A nanobody against a helical face of a PHP domain protein

The nanobody covers a mostly helical surface on its target, a PHP domain protein from Bacillota. Alanines and a leucine form a nonpolar patch there, with polar and charged side chains around it. Every structure and outcome described here is a computed prediction, untested by experiment.

Target sequence: MIYLDLHTHTVVSGHAYSTLNENIAAAKENGLTIYGVSDHTPKMPGSTHLFYFRNLHVVPEFVQGIRVLKGAELNVLDVEGHVDLDESTLKMLDYAIASLHVPCFGTEHTEAENTQAMINAVQNPYVKILGHPDDSRYPIDQEAVVLACKATHTLVEVNNSSMNPKSSRVGGRENMLGMLRYCKQHGVPVLFGSDAHYCDAIGRFQRCEEVCAAAEFPASLIVNSNPELIFEYFNLKVE

Starting nanobody: DVQLQASGGGSVQAGGSLRLSCVASQNLDDNFVVGWYRQVPGSQRERVALIVLDVTDYAGSVEGRFTISRDNAKNSIYLQMNNLKPEDSAVYYCRALNGYLYWGQGTQVTVSS

Modelled complex:
């Protein structure tokens, strides 16, 4: 059973087209019990002010019988791993994803710089998930990044959208195969994310499942279907 | 700009031990990813050992026999090589990464049977 999808966007992100309630309804329809909202943070063009994140607590813990986690997809701003929400805001959230995005980080960095940016980002204690580390526009030392996630108790995202042929991310499937082999080798759990920008994609992980099958990746390291890992990383009991 | 100087190579008989040292010209803090690589002529460099933050990792061919360590106060990275085999003969290179990639000069290790 797949319990959760934590990488999702609403109209608040600026280039997504569903409301929070539409996403929660889609999560319920697709059999999820946990839904997380993780809109883009302020440096992303078209996204919202930090007050949106500071006020997410007004959304009840349960909506339509679905547990709602309040999160953010943070923009990594530089090689030092700085992100665009401050600590006072981050501590109000249930989780955060850290990602490299073109309009916020750029693509002018070397492999060593991209690697360091990700390693620094996952050392932020509020970052629980390293977002879509699967884009050849940001070449990285994959093993070093996976080992950093191991060291910081951070999940590696398997991003369903990155492997869509229409994605702007380059080489997503092949890059994720490489990441999965290192995650398998080092016992680092992964998290499936839909990266849904429209509610129909919520809880749909067909490309995540295909790439994990191709890597012979153990189901015991996939957080979305593992109650022990969900408890370990999010302090939630799903049964 | 970081300069890395590797030393401690030499000739040893199979079953012997060597300790490689790599000294950096500047501070190595915990954010540096540090490692040892080796190269046999005509082949690509292969990763032997790596430290990322507080996690160490080894190539399967050396696991249990080699130990990587670092001493940040001395800006140094070490590779303790025990129970050496002829197939461990190679030029060994230290590497450090912190947004820039730095390689040391190689040090030759030769293991005779």
């Amino acid at each position: 059973m797949i319990y959760l999808d934590l990488h999702t966007h609403t109209v608040v992100s600026g280039h997504a087209y569903s409301t929070l309630n539409e996403n929660i309804a889609a999560a319920k329809e697709n059999g999820l019990t946990i839904y997380g909202v993780s809109d883009h943070t302020p440096k992303m063009p078209g996204s919202t002010h930090l007050f949106y994140f500071r006020n997410l607590h007004v959304v009840p813990e349960f909506v339509q019988g679905i547990r709602v986690l309040k999160g953010a997809e943070l923009n990594v701003l530089d090689v030092e791993g700085h992100v665009d929400l401050d600590e006072s805001t981050l501590k109000m959230l249930d989780y955060a994803i850290a990602s490299l995005h073109v309009p916020c980080f750029g693509t002018e960095h070397t492999e060593a710089e991209n690697t360091q940016a990700m390693i620094n980002a996952v050392q932020n204690p509020y970052v629980k998930i390293l977002g879509h580390p699967d884009d050849s526009r940001y070449p990285i030392d994959q093993e070093a990044v996976v080992l950093a996630c191991k060291a910081t108790h951070t999940l590696v995202e398997v991003n369903n959208s990155s492997m869509n042929p229409k994605s702007s991310r380059v080489g997503g499937r092949e890059n994720m195969l490489g990441m999965l082999r290192y995650c398998k080798q080092h016992g680092v759990p992964v998290l499936f994310g839909s990266d849904a920008h429209y509610c129909d994609a919520i809880g749909r992980f067909q490309r995540c499942e295909e790439v994990c099958a191709a890597a012979e990746f153990p189901a015991s390291l996939i957080v979305n279907s593992n109650p022990e890992l969900i408890f370990e990383y999010f302090n939630l009991k799903v049964e | 700009d970081v300069q890395l100087q590797a030393s401690g190579g030499g000739s040893v008989q199979a079953g012997g031990s060597l300790r490689l040292s790599c000294v950096a010209s500047q501070n190595l803090d915990d954010n540096f990813v540090v490692g040892w690589y080796r190269q046999v002529p005509g082949s690509q460099r292969e990763r032997v050992a790596l430290i990322v933050l507080d996690v160490t990792d080894y190539a399967g061919s050396v696991e249990g026999r080699f130990t990587i360590s670092r001493d940040n106060a001395k800006n140094s990275i070490y590779l303790q090589m025990n129970n050496l085999k002829p197939e461990d003969s190679a030029v060994y290179y230290c590497r450090a990464l912190n947004g820039y990639l730095y390689w040391g000069q190689g040090t030759q290790v030769t293991v005779s049977s």

Numbering runs sequentially along each chain, not by an antibody scheme. At the start, binder Val52, Leu53 and Val55 in CDR2 cover the patch formed by target Ala144, Leu147, Ala148 and Ala151. Binder Arg47 in the framework forms salt bridges with target Asp141 and Glu143, and binder Arg95 in CDR3 also pairs with Asp141. The starting nanobody is the first running best.

The first mutant is Leu50Ala, in the binder's CDR2, where the leucine only grazes target Leu147. Set against the running best, the variant is predicted to bind much more weakly. No reliable bound arrangement emerges. One light contact hardly explains so large a loss, though the leucine may also support the neighboring binder side chains.

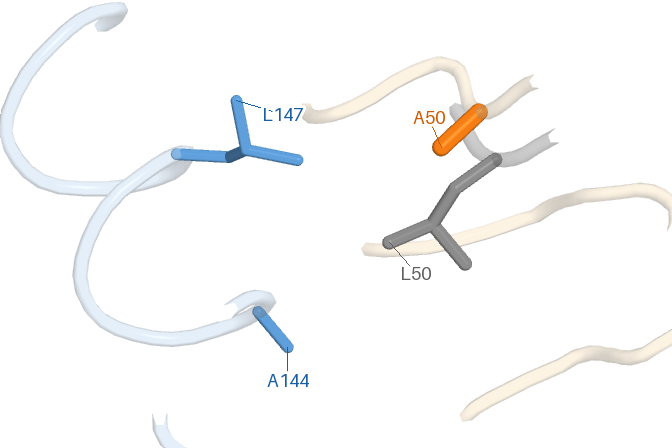
Leu50Ala beside target Ala144 and Leu147, with the old side chain gray, the new one orange and target residues blue. Here and below, any dashes link polar atoms that lie close in one sampled model; some don't hold up in repeat predictions, and the text doesn't count them.

Leu97Arg changes a CDR3 residue that rests against target Ala112 and Thr115. It leaves the modelled hold on the target far looser than that of the running best. The binder cannot be placed with confidence. A long, charged side chain probably suits these small, neutral neighbors poorly.

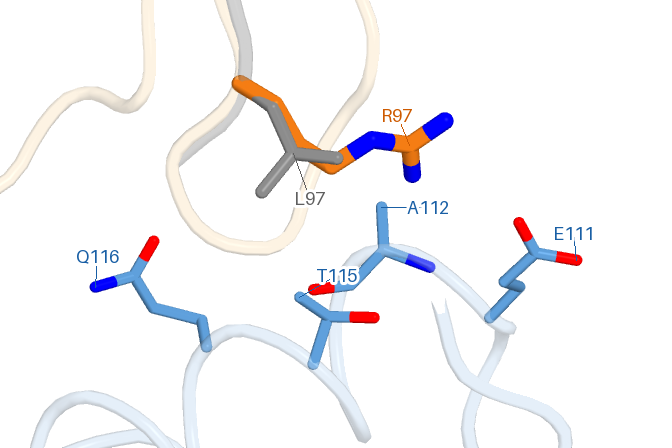
Leu97Arg, overlaid on the earlier design's pose, with target Glu111, Ala112, Thr115 and Gln116.

Gly99Asn adds a side chain where CDR3 skims target Thr110, Ala112, Glu113 and Gln116. Relative to the running best, it seems to disfavor complex formation in the prediction. The asparagine lies against target Val79 instead, which suggests that the loop shifts to accommodate it.

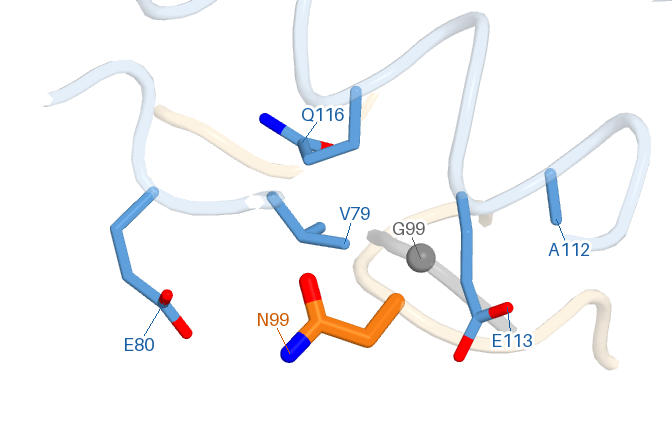
Gly99Asn with target Val79, Glu80, Ala112, Glu113 and Gln116.

Tyr100Phe removes the hydroxyl from a CDR3 residue in light contact with target Ala112 and Glu113. The calculation suggests essentially unchanged binding, and the replacement is not kept. The phenylalanine still brushes Ala112, so the hydroxyl appears to contribute little.

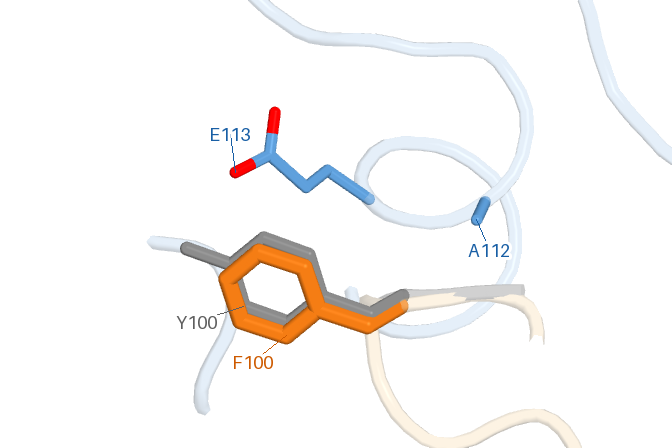
Tyr100Phe with target Ala112 and Glu113.

Gly99Ile puts a branched, nonpolar residue in place of the binder glycine that skims target Ala112 and its neighbors. This variant is expected to bind far more weakly than the running best. Its position on the target is uncertain. Isoleucine may crowd the helix or forbid a backbone shape that glycine allows.

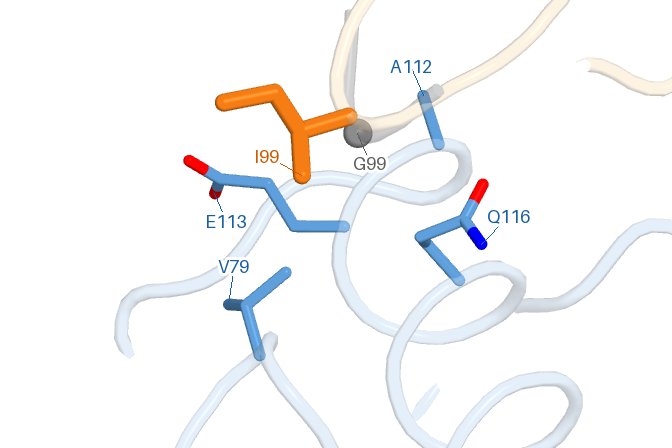
Gly99Ile with target Val79, Ala112, Glu113 and Gln116.

Asp57Trp replaces a CDR2 aspartate that lies against target Leu147 and His186, close to the like charge of target Glu143. The predicted hold stays about as it was, and the running best keeps its aspartate. The tryptophan contacts all three residues and hydrogen bonds to Glu143. Those gains may be offset by the cost of fitting in a large ring.

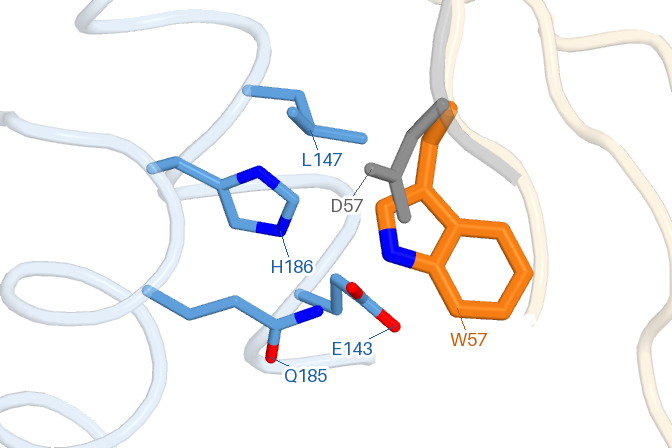
Asp57Trp with target Glu143, Leu147, Gln185 and His186.

Asp57Leu exchanges the same aspartate, beside target Glu143, Leu147 and His186, for a nonpolar residue of similar shape. Compared with the running best, it is predicted to disfavor complex formation strongly. No dependable pose results. Removing the negative charge is evidently not enough, perhaps because leucine takes up room beside Glu143 without offering a hydrogen bond.

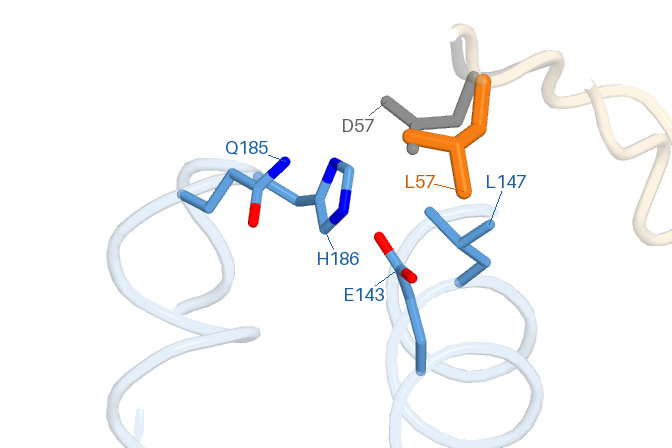
Asp57Leu with target Glu143, Leu147, Gln185 and His186.

Val52Trp enlarges the CDR2 residue seated on target Ala144, Leu147 and Ala148. Modelling suggests much poorer binding than for the running best. The complex has no well-defined arrangement. Valine probably fits this patch closely, so that an indole ring would hold the surfaces apart.

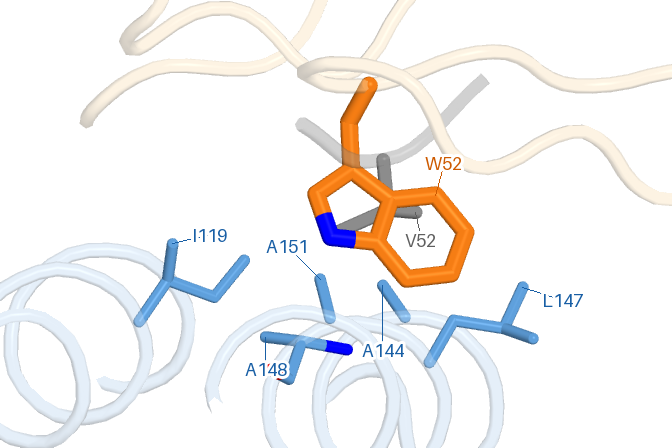
Val52Trp, overlaid on the earlier design's pose, with target Ile119, Ala144, Leu147, Ala148 and Ala151.

Gly99His introduces a polar ring at the CDR3 glycine that lightly meets target Thr110, Ala112, Glu113 and Gln116. Against the running best, the variant's computed binding is far weaker. There is no trustworthy pose to inspect, but limited room or a need for glycine's flexibility could again be responsible.

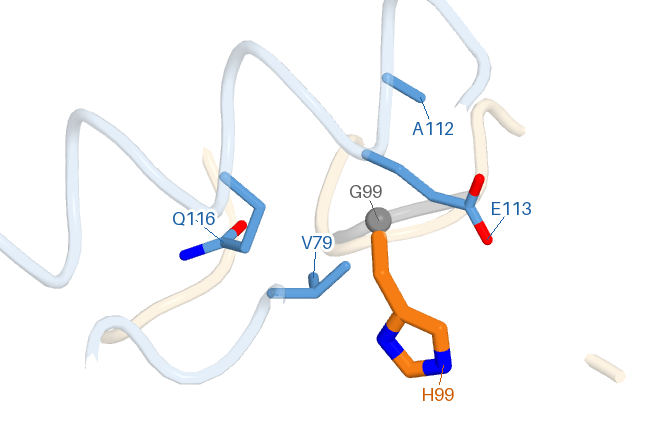
Gly99His with target Val79, Ala112, Glu113 and Gln116.

Leu97Val shortens the CDR3 side chain resting on target Ala112 and Thr115. It makes the predicted hold tighter, and this mutant becomes the running best. The valine makes only glancing contact with target Ala112 and Gln116, so added packing does not explain the gain. A compact, beta-branched residue may steady the loop or let it settle more easily.

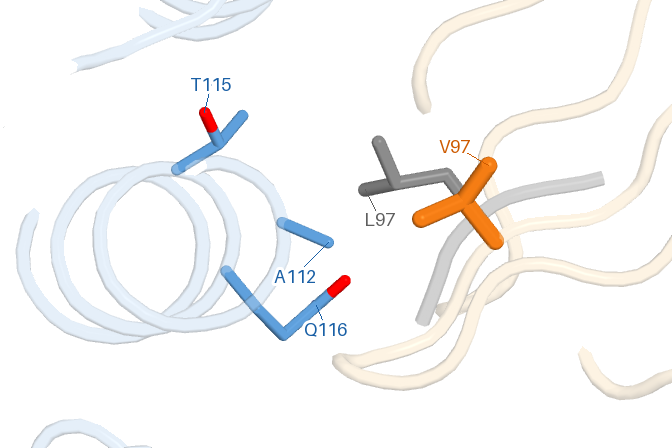
Leu97Val with target Ala112, Thr115 and Gln116.

Val55Glu, made with Val97 in place, puts a charge on a CDR2 position that contacts target Leu147, Lys150 and Ala151. Relative to the running best, it appears to favor complex formation in the model, and it is carried forward. The glutamate keeps those contacts and adds a salt bridge to Lys150. This is the likely benefit, since its methylene groups can cover the nonpolar edge while its carboxylate meets the lysine. Nearby, binder Asp57 leaves target Leu147, presses against Glu143 and hydrogen bonds to Gln185.

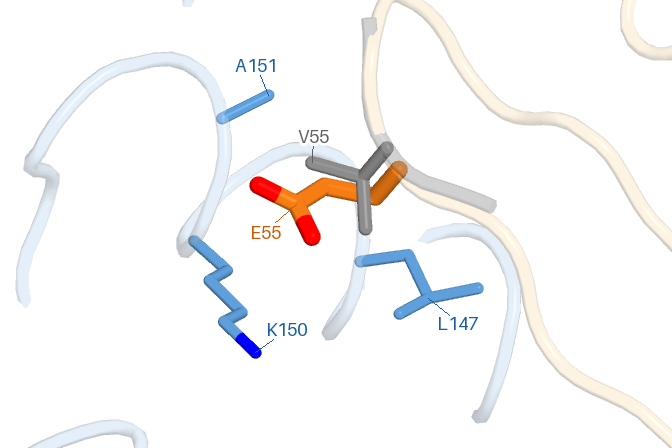
Val55Glu with target Leu147, Lys150 and Ala151.

Gly99Ala adds just a methyl group where CDR3 passes target Thr110, Ala112, Glu113 and Gln116. The prediction points to much poorer binding than for the running best. The alanine retains those faint contacts and also brushes target Val79, which does little to explain the loss. With even a methyl so costly, backbone conformation may matter here more than side-chain size.

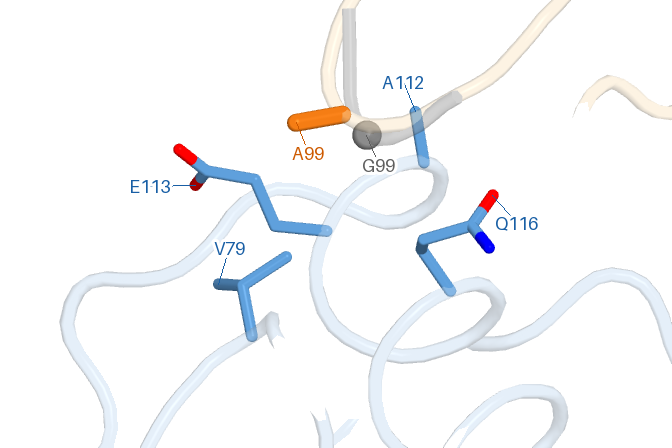
Gly99Ala with target Val79, Ala112, Glu113 and Gln116.

Val97Tyr places an aromatic ring at the CDR3 valine, which in the current running best sits against target Ala112. The variant is predicted to bind far more weakly. It cannot be positioned reliably. Taken with the arginine and leucine results, this suggests that the site has room for only a modest side chain.

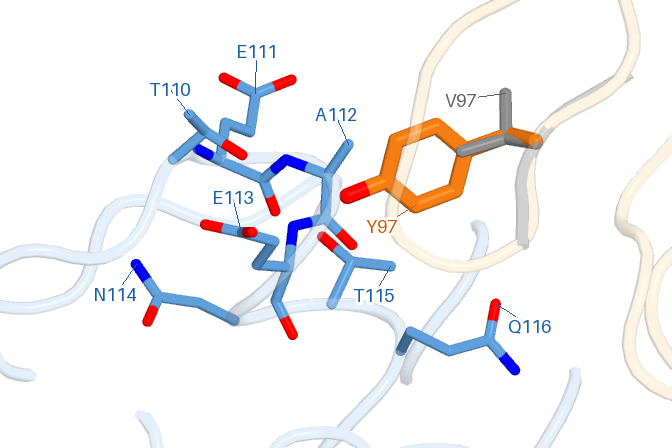
Val97Tyr, overlaid on the earlier design's pose, with target residues Thr110 through Gln116.

Asn31Leu alters a CDR1 residue that, in the running best, hydrogen bonds to target Asn120 and Gln123 and has a backbone hydrogen bond with Gln116. It leaves the computed hold much looser. No convincing complex is found. Leucine is similar in size but lacks the amide, so lost side-chain hydrogen bonds are the probable cause.

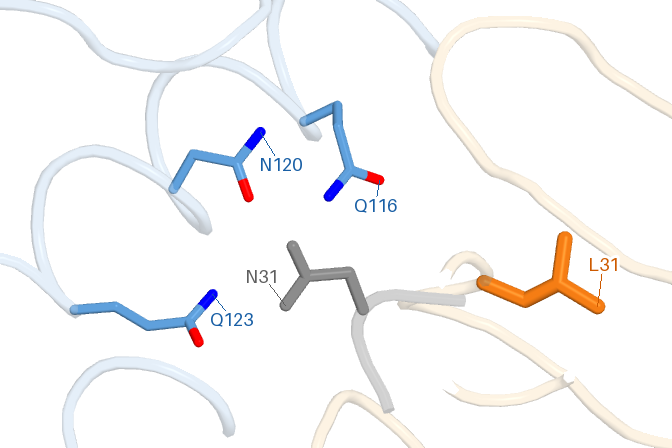
Asn31Leu, overlaid on the earlier design's pose, with target Gln116, Asn120 and Gln123.

Asp57Gly removes the CDR2 side chain that now contacts target His186 and the like-charged Glu143 and hydrogen bonds to Gln185. Relative to the running best, it is predicted to favor complex formation strongly, and it is kept. The glycine only grazes target Glu143, Leu147 and His186, while binder Leu50 gains packing against target Glu143 and Ala144. Losing charge and bulk together probably lets this face draw closer, which neither tryptophan nor leucine would allow, although those were tested in the starting design.

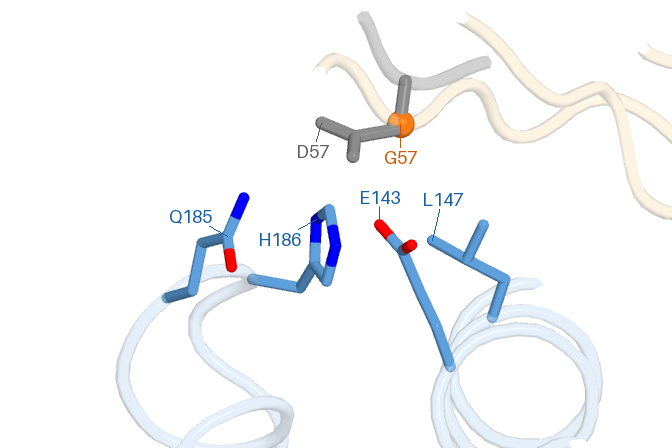
Asp57Gly with target Glu143, Leu147, Gln185 and His186.

The best design overall is Val55Glu/Asp57Gly/Leu97Val. It is predicted to bind far better than the start, with a confidently modelled interface.

Final sequence: DVQLQASGGGSVQAGGSLRLSCVASQNLDDNFVVGWYRQVPGSQRERVALIVLDETGYAGSVEGRFTISRDNAKNSIYLQMNNLKPEDSAVYYCRAVNGYLYWGQGTQVTVSS

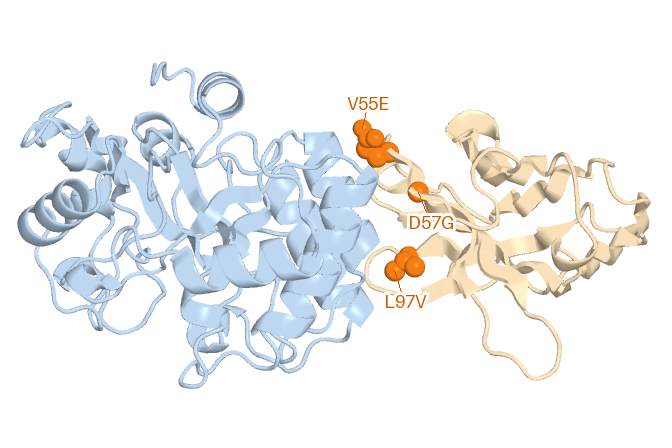
The whole final complex, with the target pale blue, the binder pale orange and the side chains that differ from the start as orange spheres.

The predictions favor a binder that covers target Ala144, Leu147, Ala148 and Ala151 with moderately sized aliphatic side chains, here Leu50, Val52 and Leu53. Polar partners surround that core. Binder Arg47 pairs with target Asp141 and Glu143, binder Arg95 with Asp141, binder Glu55 with target Lys150, and binder Asn31 with target Gln123. The case for Leu53 and the two arginines rests on modelled contacts alone, since none is replaced here.

Elsewhere on the binder, the predictions prefer small residues: glycine at 57 and 99, and valine at 97. Position 100 accepts either tyrosine or phenylalanine. They argue against trimming Leu50 to alanine, placing large side chains at 52 or 97, trading the amide at 31 for a hydrocarbon, putting aspartate or leucine at 57, or adding a side chain at 99.